# Fitting a minibinder to guanylate kinase

The surface covered by this minibinder, on guanylate kinase from Bacillota, mixed glycine-rich stretches and hydrophobic side chains with charged loops. The 94-residue binder met it with a set of strands, their loops and a helix. All structures and binding outcomes here came from computation, not experiment.

Target sequence: MSKGKLIVISGASGVGKGTVLGIMMRKRKDLSFSVSATTRPPRPGEIDGVHYYFITREKFQAMIEDGEFLEYDAHAANYYGTPRAQAEEKQAHGPVLLDIEPKGAKQVKEKMPDAVLIFIMPPSVQELERRLRGRGDTSEEQIKMRMERAAWEMEQRVWYDHVVVNDDPERCAREILKIIAE

Starting binder: EDSEKGEIIFEDKNGKEYSLKIEVDLDEGFDLVIVKLDEDIDGLHIFARFNKNGELIQMYEEDVDEDDEFDLAELYKKIIKEYKKLKKKIKKKQ

Here is the predicted structure of the unmutated complex.
């Protein structure tokens, strides 16, 4: 039985990634997300092994030293990472999606050259800004910061295996599913 | 059809009210639940999978801000409640 592909999906906030992923999951029932490990404590209602693997900073550091992450990064006061063994276990049951930022995507590609890196682009910068503004009372300062971050993230697409445009979520999802099937 | 749609009315920590769309698709292996903001292709998305015993086995969140404006415990309770209601509705149609 062949292993499912490891699929890294990146895209700036506002690109519509969640909508595209939802369509993909409805069309392919064997798709799964990896479960990340984190050092932050669980919020009320979060379940270990379901939302995250909640581990101590000491355990996280030991896993780094033992090479047990495909990727990891610091965020705020905590660490987040993708445990290699868990991702590989899920690959036995179908393609595994990693929804991670470009910094993590680069680490995954270095450790698993067979991983397929896909970057989702908006149809235009103007459309991305329009989508970000549509979420209620977002300040001009927040919009500026998000657009600057998005610009940097989109520049990273040059080293991804595939770049797809979310001009229509259904079409975009079908294009990605075709890539996964290759 | 093995699917059904519903709506969750949810209030964030600031008292702002949201209408979230929920969709439930029953399958032989797992039930898939997708929760999203109405008609917006951007924003909060929650994906959940339940086994055939109705137990939550995976939950993934997309576009959740660091400030965590939502009471996630309360939102998760509403999602589970609505999933059970919609699942019963689907089975009554079968």
């Amino acid at each position: 039985m062949s292993k499912g592909k490891l699929i890294v999906i990146s895209g700036a906030s506002g690109v519509g990634k969640g909508t595209v992923l939802g369509i993909m999951m409805r069309k392919r029932k064997d798709l799964s997300f990896s479960v990340s490990a984190t050092t932050r404590p669980p919020r009320p209602g979060e379940i270990d092994g379901v939302h995250y693997y909640f581990i101590t900073r000491e355990k996280f550091q030991a896993m780094i030293e033992d090479g047990e992450f495909l990727e990891y990064d610091a965020h705020a006061a905590n660490y987040y990472g993708t445990p290699r063994a868990q991702a590989e276990e899920k690959q036995a049951h179908g393609p595994v999606l990693l929804d991670i930022e470009p910094k993590g995507a680069k680490q995954v590609k270095e450790k698993m050259p067979d991983a397929v890196l896909i970057f989702i682009m908006p149809p235009s910068v103007q459309e991305l800004e329009r989508r970000l503004r549509g979420r209620g009372d977002t300040s001009e300062e927040q919009i500026k910061m998000r657009m600057e971050r998005a610009a940097w993230e989109m520049e990273q697409r040059v080293w991804y295996d595939h770049v797809v445009v979310n001009d229509d979520p259904e079409r975009c999802a079908r294009e990605i599913l075709k890539i996964i099937a290759e | 059809e093995d699917s059904e749609k519903g709506e969750i009315i949810f209030e964030d920590k600031n008292g702002k009210e949201y209408s979230l769309k929920i969709e439930v698709d029953l399958d032989e292996g797992f039930d898939l639940v997708i929760v999203k903001l109405d008609e917006d292709i951007d924003g909060l998305h929650i994906f959940a999978r339940f086994n055939k015993n109705g137990e939550l086995i995976q939950m993934y969140e997309e576009d959740v801000d660091e400030d965590d404006e939502f009471d996630l415990a309360e939102l998760y309770k509403k999602i589970i409640k609505e999933y059970k209601k919609l699942k019963k509705k689907i089975k009554k149609k079968q």

Each round altered the working design, the best one so far, and was judged against it.

## Round 1: L44P and Y76F

Binder loop residue L44 had no steady target contact, while helix residue Y76 rested against target G45 and H51. Together, L44P and Y76F were predicted to be unfavorable for binding. Neither new residue held a contact, and binder L32 lost target M25 and R26. Either the missing hydroxyl or a stiffened loop could have been responsible.

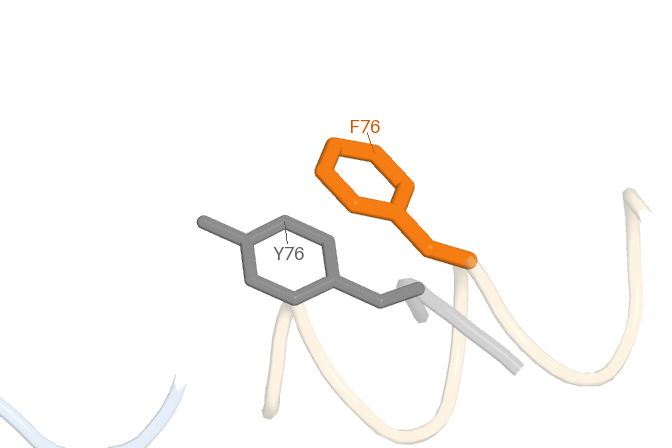
Y76F, with the old binder overlaid on the new pose, the old side chain gray and the new one orange; target residues, otherwise blue, were too distant to draw. Throughout, dashed lines are the polar contacts of just the one model drawn; the discussion ignores those that don't recur across predictions.

## Round 2: F47Y and Y60R

Binder F47 nestled among target G18, L21, G22, M25 and F33, while Y60, on the next strand, touched target F33 and hydrogen-bonded to D99. With F47Y and Y60R, predicted engagement was reduced. The arginine formed a salt bridge with target D99, and the new tyrosine bonded to the target's G18 backbone but lost L21 and F33. A hydroxyl may have suited that hydrophobic patch poorly.

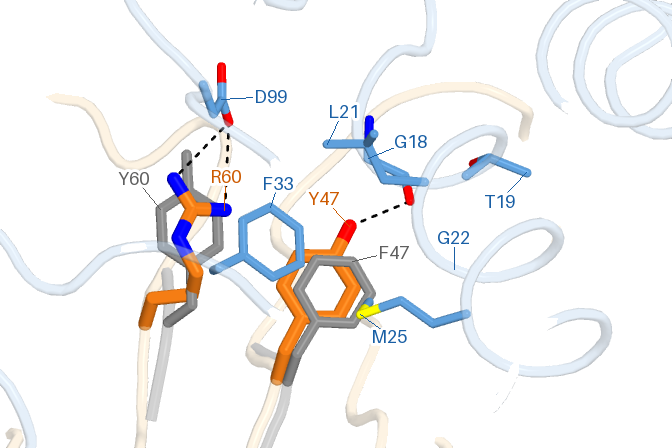
F47Y and Y60R among target G18, T19, L21, G22, M25, F33 and D99.

## Round 3: D31F

Binder strand residue D31 had no lasting partner on the target. Introducing D31F decreased predicted affinity. The phenylalanine found no partner either, and binder I34 lost target G22 and R26, suggesting that the bulky ring disturbed the interface indirectly.

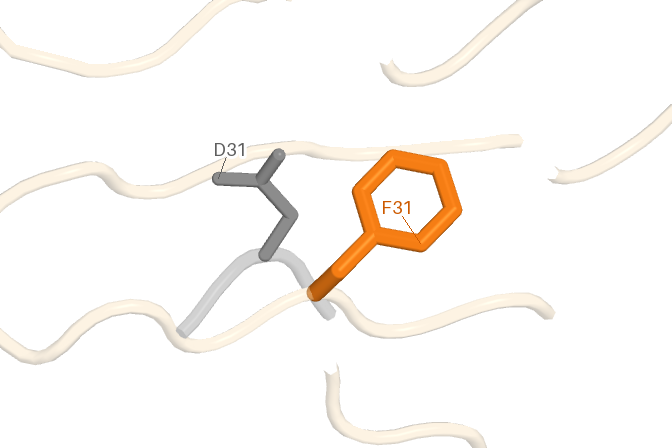
D31F, with no target residue near enough to draw.

## Round 4: I9T

I9, in the binder's first strand, lay outside the interface. For the I9T variant, predicted affinity stayed level. Threonine also made no steady contact, which probably explained why its polarity mattered little.

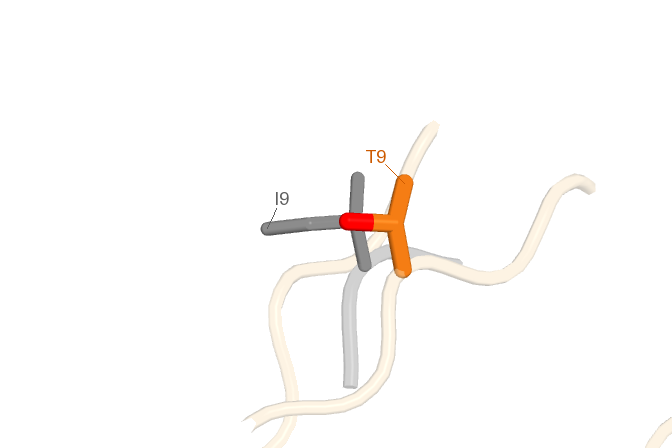
I9T, with no target residue in drawing range.

## Round 5: D40N and Y60K

D40N changed a binder loop residue without a steady partner, and Y60K replaced the tyrosine beside target F33 and D99. The predicted outcome for binding was essentially no change. The asparagine grazed target T19 and G134, while the lysine kept F33 and formed a salt bridge with D99. Trading a hydrogen bond for a charge pair apparently brought little.

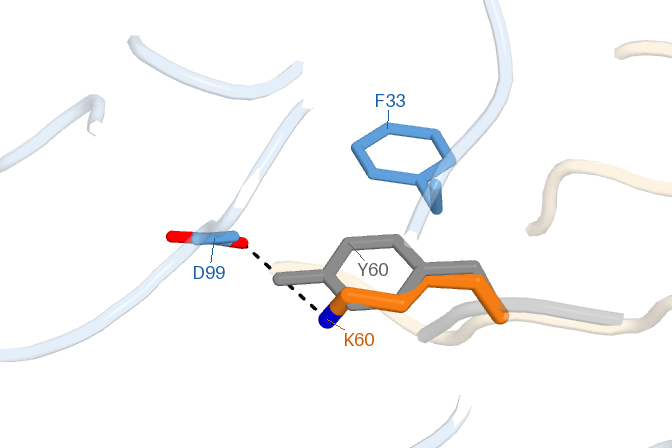
Y60K beside target F33 and D99.

## Round 6: H45L

Binder strand residue H45 lay against target G18 and T19, hydrogen-bonding to the latter. H45L was predicted to be neutral for binding. Leucine kept none of those contacts, so they probably contributed little. Hydrogen bonds at an interface often just replace bonds to water.

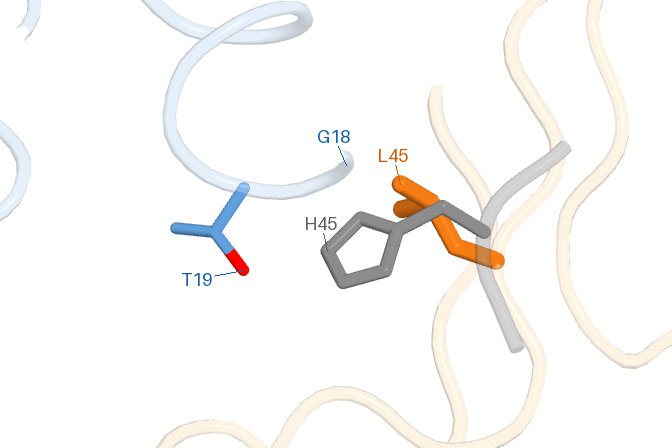
H45L with target G18 and T19.

## Round 7: A73P

A73, in the binder's helix, touched target P44. With A73P, modelled engagement was comparable to the working design's. Proline kept that contact, although binder Y76 lost target G45. Proline often strains helices, but its compact ring seemed tolerable here. The starting binder remained the working design.

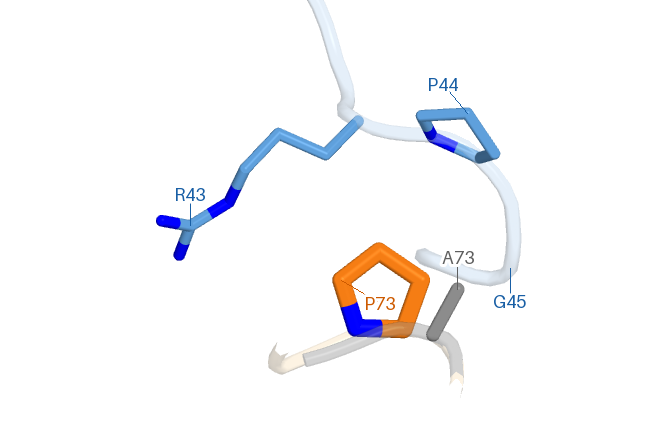
A73P near target R43, P44 and G45.

## Round 8: M59F and L72F

Binder strand residue M59 touched target H51 and shared a backbone hydrogen bond with V50, while helix residue L72 leaned on target R43. Introducing M59F and L72F increased predicted affinity, and both entered the working design.

The new rings kept target H51 and R43, respectively, though the backbone bond disappeared. Aromatic faces can sit well against histidine and arginine, a plausible reason for the gain, but this round could not credit either change alone.

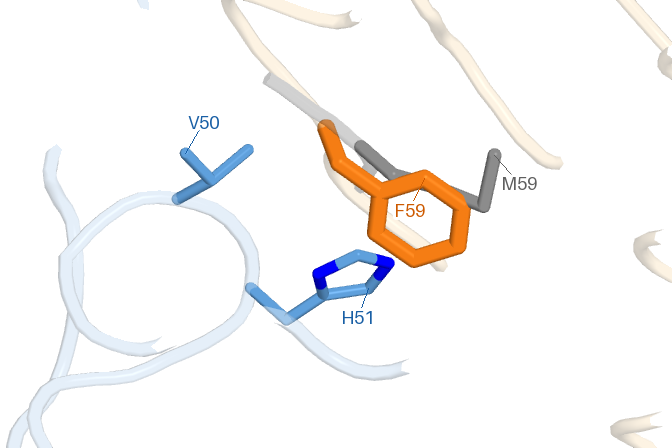
M59F beside target V50 and H51.

## Round 9: K16R and F30W

Binder strand residue K16 brushed target D137, and loop residue F30 rested on target K29. With K16R and F30W, computed affinity held level. The arginine had no steady partner and the tryptophan only skimmed K29, so the added bulk seemed to go unused.

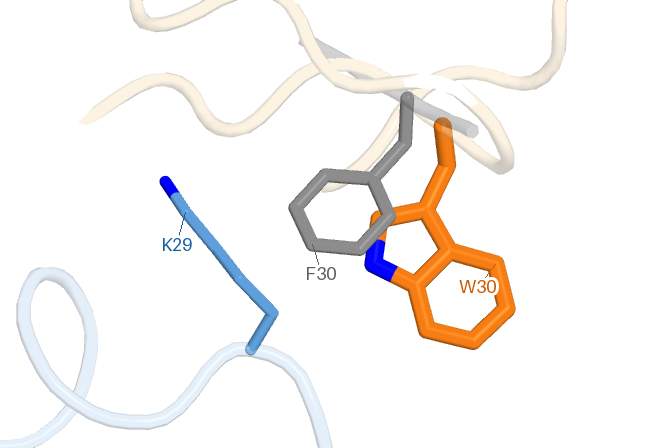
F30W next to target K29.

## Round 10: V33E

V33E put a charge at a binder strand position that had no steady target contact. The predicted result was a decline in binding. Glutamate formed a salt bridge with target R26, but the pose shifted: binder F30 lost target K29, and binder L32 lost target M25. The bridge probably failed to repay the disrupted packing.

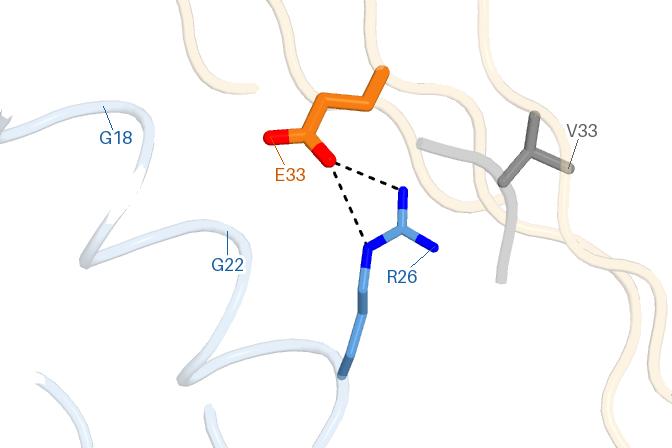
V33E with target G18, G22 and R26, the old binder overlaid on the new pose.

## Round 11: D42Y and E62R

In the binder's loops, D42 bonded to the target's G14 backbone and paired with R135, while E62 paired with target K17, bonded to G18 and sat near negatively charged D99. D42Y and E62R together were neutral for predicted binding.

The tyrosine lay against target L132, R135 and R146. The arginine formed a salt bridge with target D99 but now faced positive K17, apparently exchanging one repulsion for another.

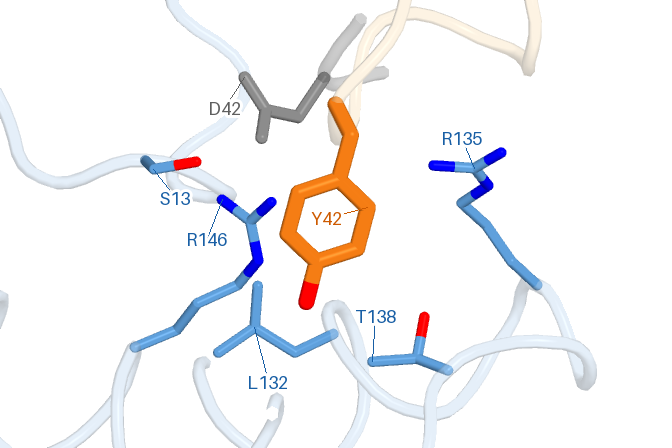
D42Y with target S13, L132, R135, T138 and R146, the old binder overlaid on the new pose.

## Round 12: D40H and R49F

Binder D40 grazed target R135, and strand residue R49 hydrogen-bonded to the target backbone at K29 and L31. After D40H and R49F, predicted engagement was much as before. The histidine brushed target G134, and the phenylalanine settled against target M25 and F33. Hydrophobic contact may have compensated for the lost bonds.

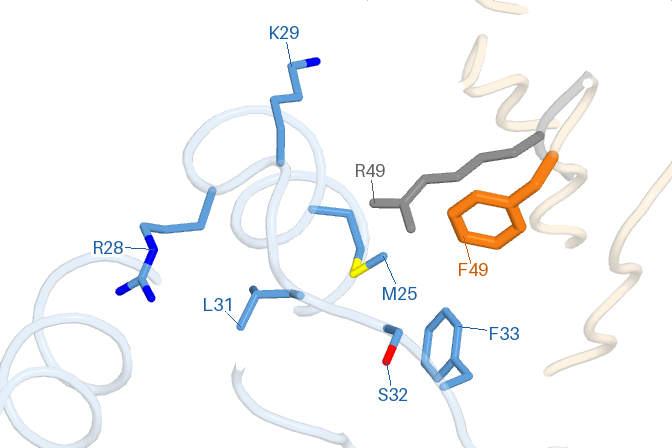
R49F among target M25, R28, K29, L31, S32 and F33.

## Round 13: F72Q

F72, in the binder's helix, lay against target R43. Introducing F72Q left predicted affinity about the same. Glutamine kept the contact and added a hydrogen bond to R43. A ring therefore seemed unnecessary here, hinting that M59F mattered more in round 8. The working design kept F72.

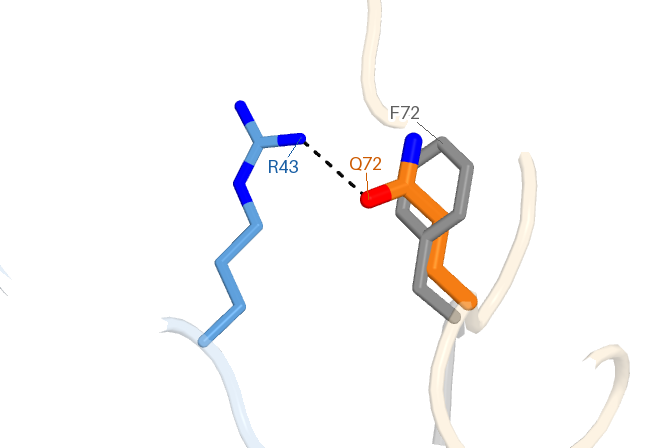
F72Q beside target R43.

## Round 14: K36P and F59E

Binder strand residue K36 had no steady target contact, while F59 rested against target H51. For the variant with K36P and F59E, predicted affinity fell sharply. Glutamate still touched H51 and hydrogen-bonded to it, and proline made no contact, but the binder shifted and lost packing at target M25 and K29. Proline may have distorted its strand, or a charge may have replaced the ring poorly; the two could not be separated.

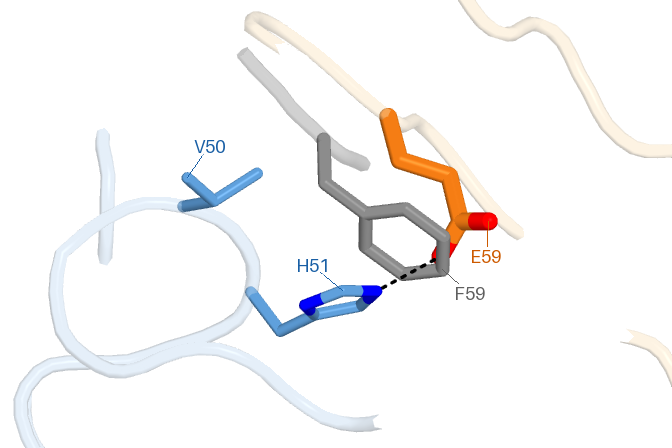
F59E with target V50 and H51.

## Round 15: E23I

E23I replaced a binder strand glutamate that formed a salt bridge with target R26. The predicted outcome was an improvement in binding, and the change joined the working design.

Isoleucine lay against R26 instead, and binder F59 gained contact with target V50. Arginine's hydrocarbon stem offers a surface for nonpolar side chains, and isoleucine favors strands. Either property might have outweighed the lost bridge.

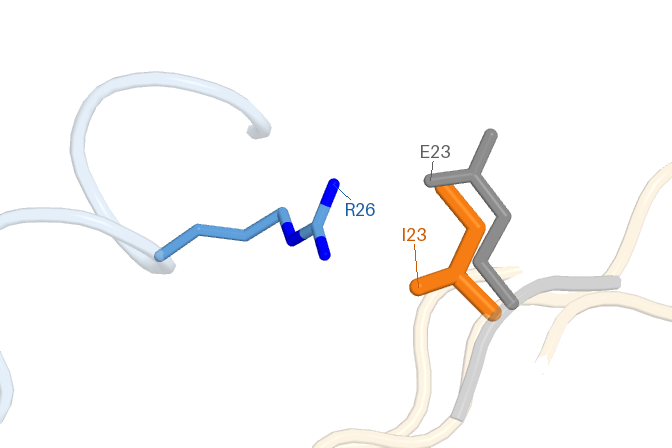
E23I beside target R26.

## Round 16: G29D and I80L

Neither G29, in a binder loop, nor I80, in its helix, steadily touched the target. The computed effect of G29D and I80L on binding was neutral. Both replacements also stayed off the interface, which was probably why they were tolerated.

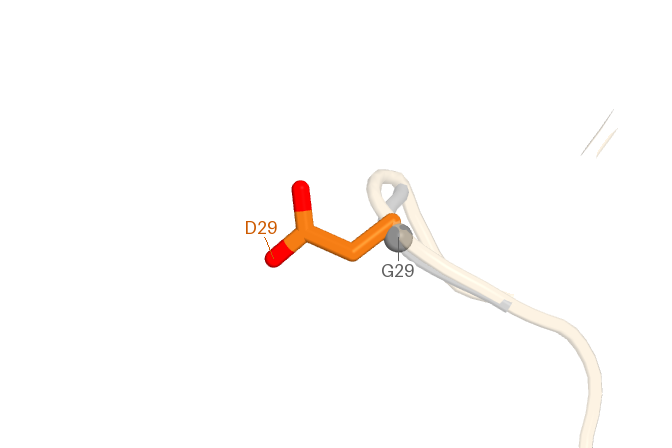
G29D, with no target residue close enough to show.

## Round 17: D25H and D27E

Binder strand residue D25 formed salt bridges with target R26 and K29, and loop residue D27 only brushed K29. With D25H and D27E, predicted engagement was reduced. The histidine touched and hydrogen-bonded to R26, while the glutamate paired with K29. An aspartate reaching both positive residues may have been worth more, though neither change was tested alone.

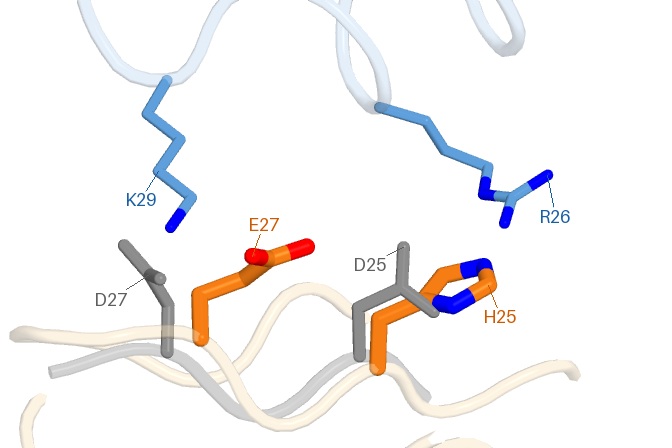
D25H and D27E with target R26 and K29.

## Round 18: F30R and D40G

In the binder's loops, F30 leaned on target K29 and D40 skimmed target R135. Introducing F30R and D40G left modelled affinity essentially unchanged. The glycine still grazed R135, and the arginine bonded to the target's K29 backbone, perhaps offsetting the lost ring contact.

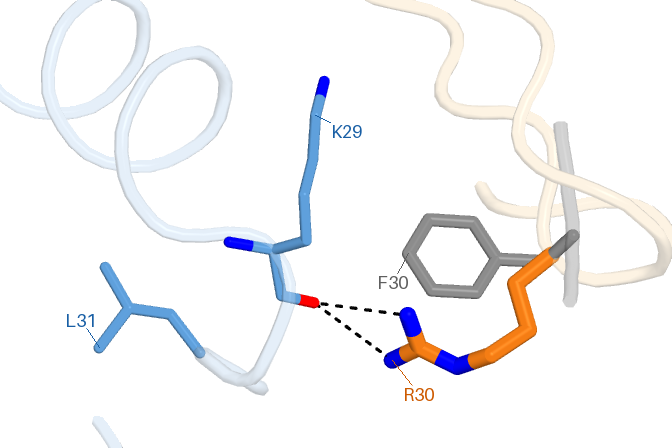
F30R near target K29 and L31.

## What this target wants from a binder

The best design carried M59F, L72F and E23I. It was predicted to bind better than the start, with a confidently modelled interface.

Final binder: EDSEKGEIIFEDKNGKEYSLKIIVDLDEGFDLVIVKLDEDIDGLHIFARFNKNGELIQFYEEDVDEDDEFDFAELYKKIIKEYKKLKKKIKKKQ

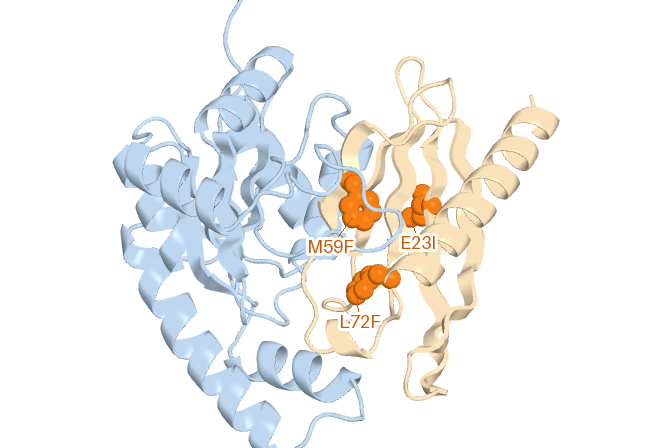
The final complex, with the target pale blue, the binder pale orange and the side chains changed from the start as orange spheres.

The predictions favored nonpolar binder side chains along the target helix from G18 to R26: isoleucine at 23 and probably phenylalanine at 47, alongside the untested L32 and I34. Nearby, an aspartate at binder position 25 appeared useful for pairing with target R26 and K29.

Along the target's loops, they favored a design with phenylalanine at binder position 59, against target V50 and H51. Binder position 72 could meet target R43 with either phenylalanine or glutamine, and position 60 could span target F33 and D99 with tyrosine or, apparently, lysine. Binder positions 45 and 49 tolerated losing their hydrogen bonds.

The predictions argued against phenylalanine at binder position 31 and glutamate at 33, although neither original residue steadily touched the target. Paired changes cast suspicion on L44P with Y76F, F47Y with Y60R, D25H with D27E and, above all, K36P with F59E. Overall, they favored preserving the packing of the binder's strands over adding salt bridges at its expense.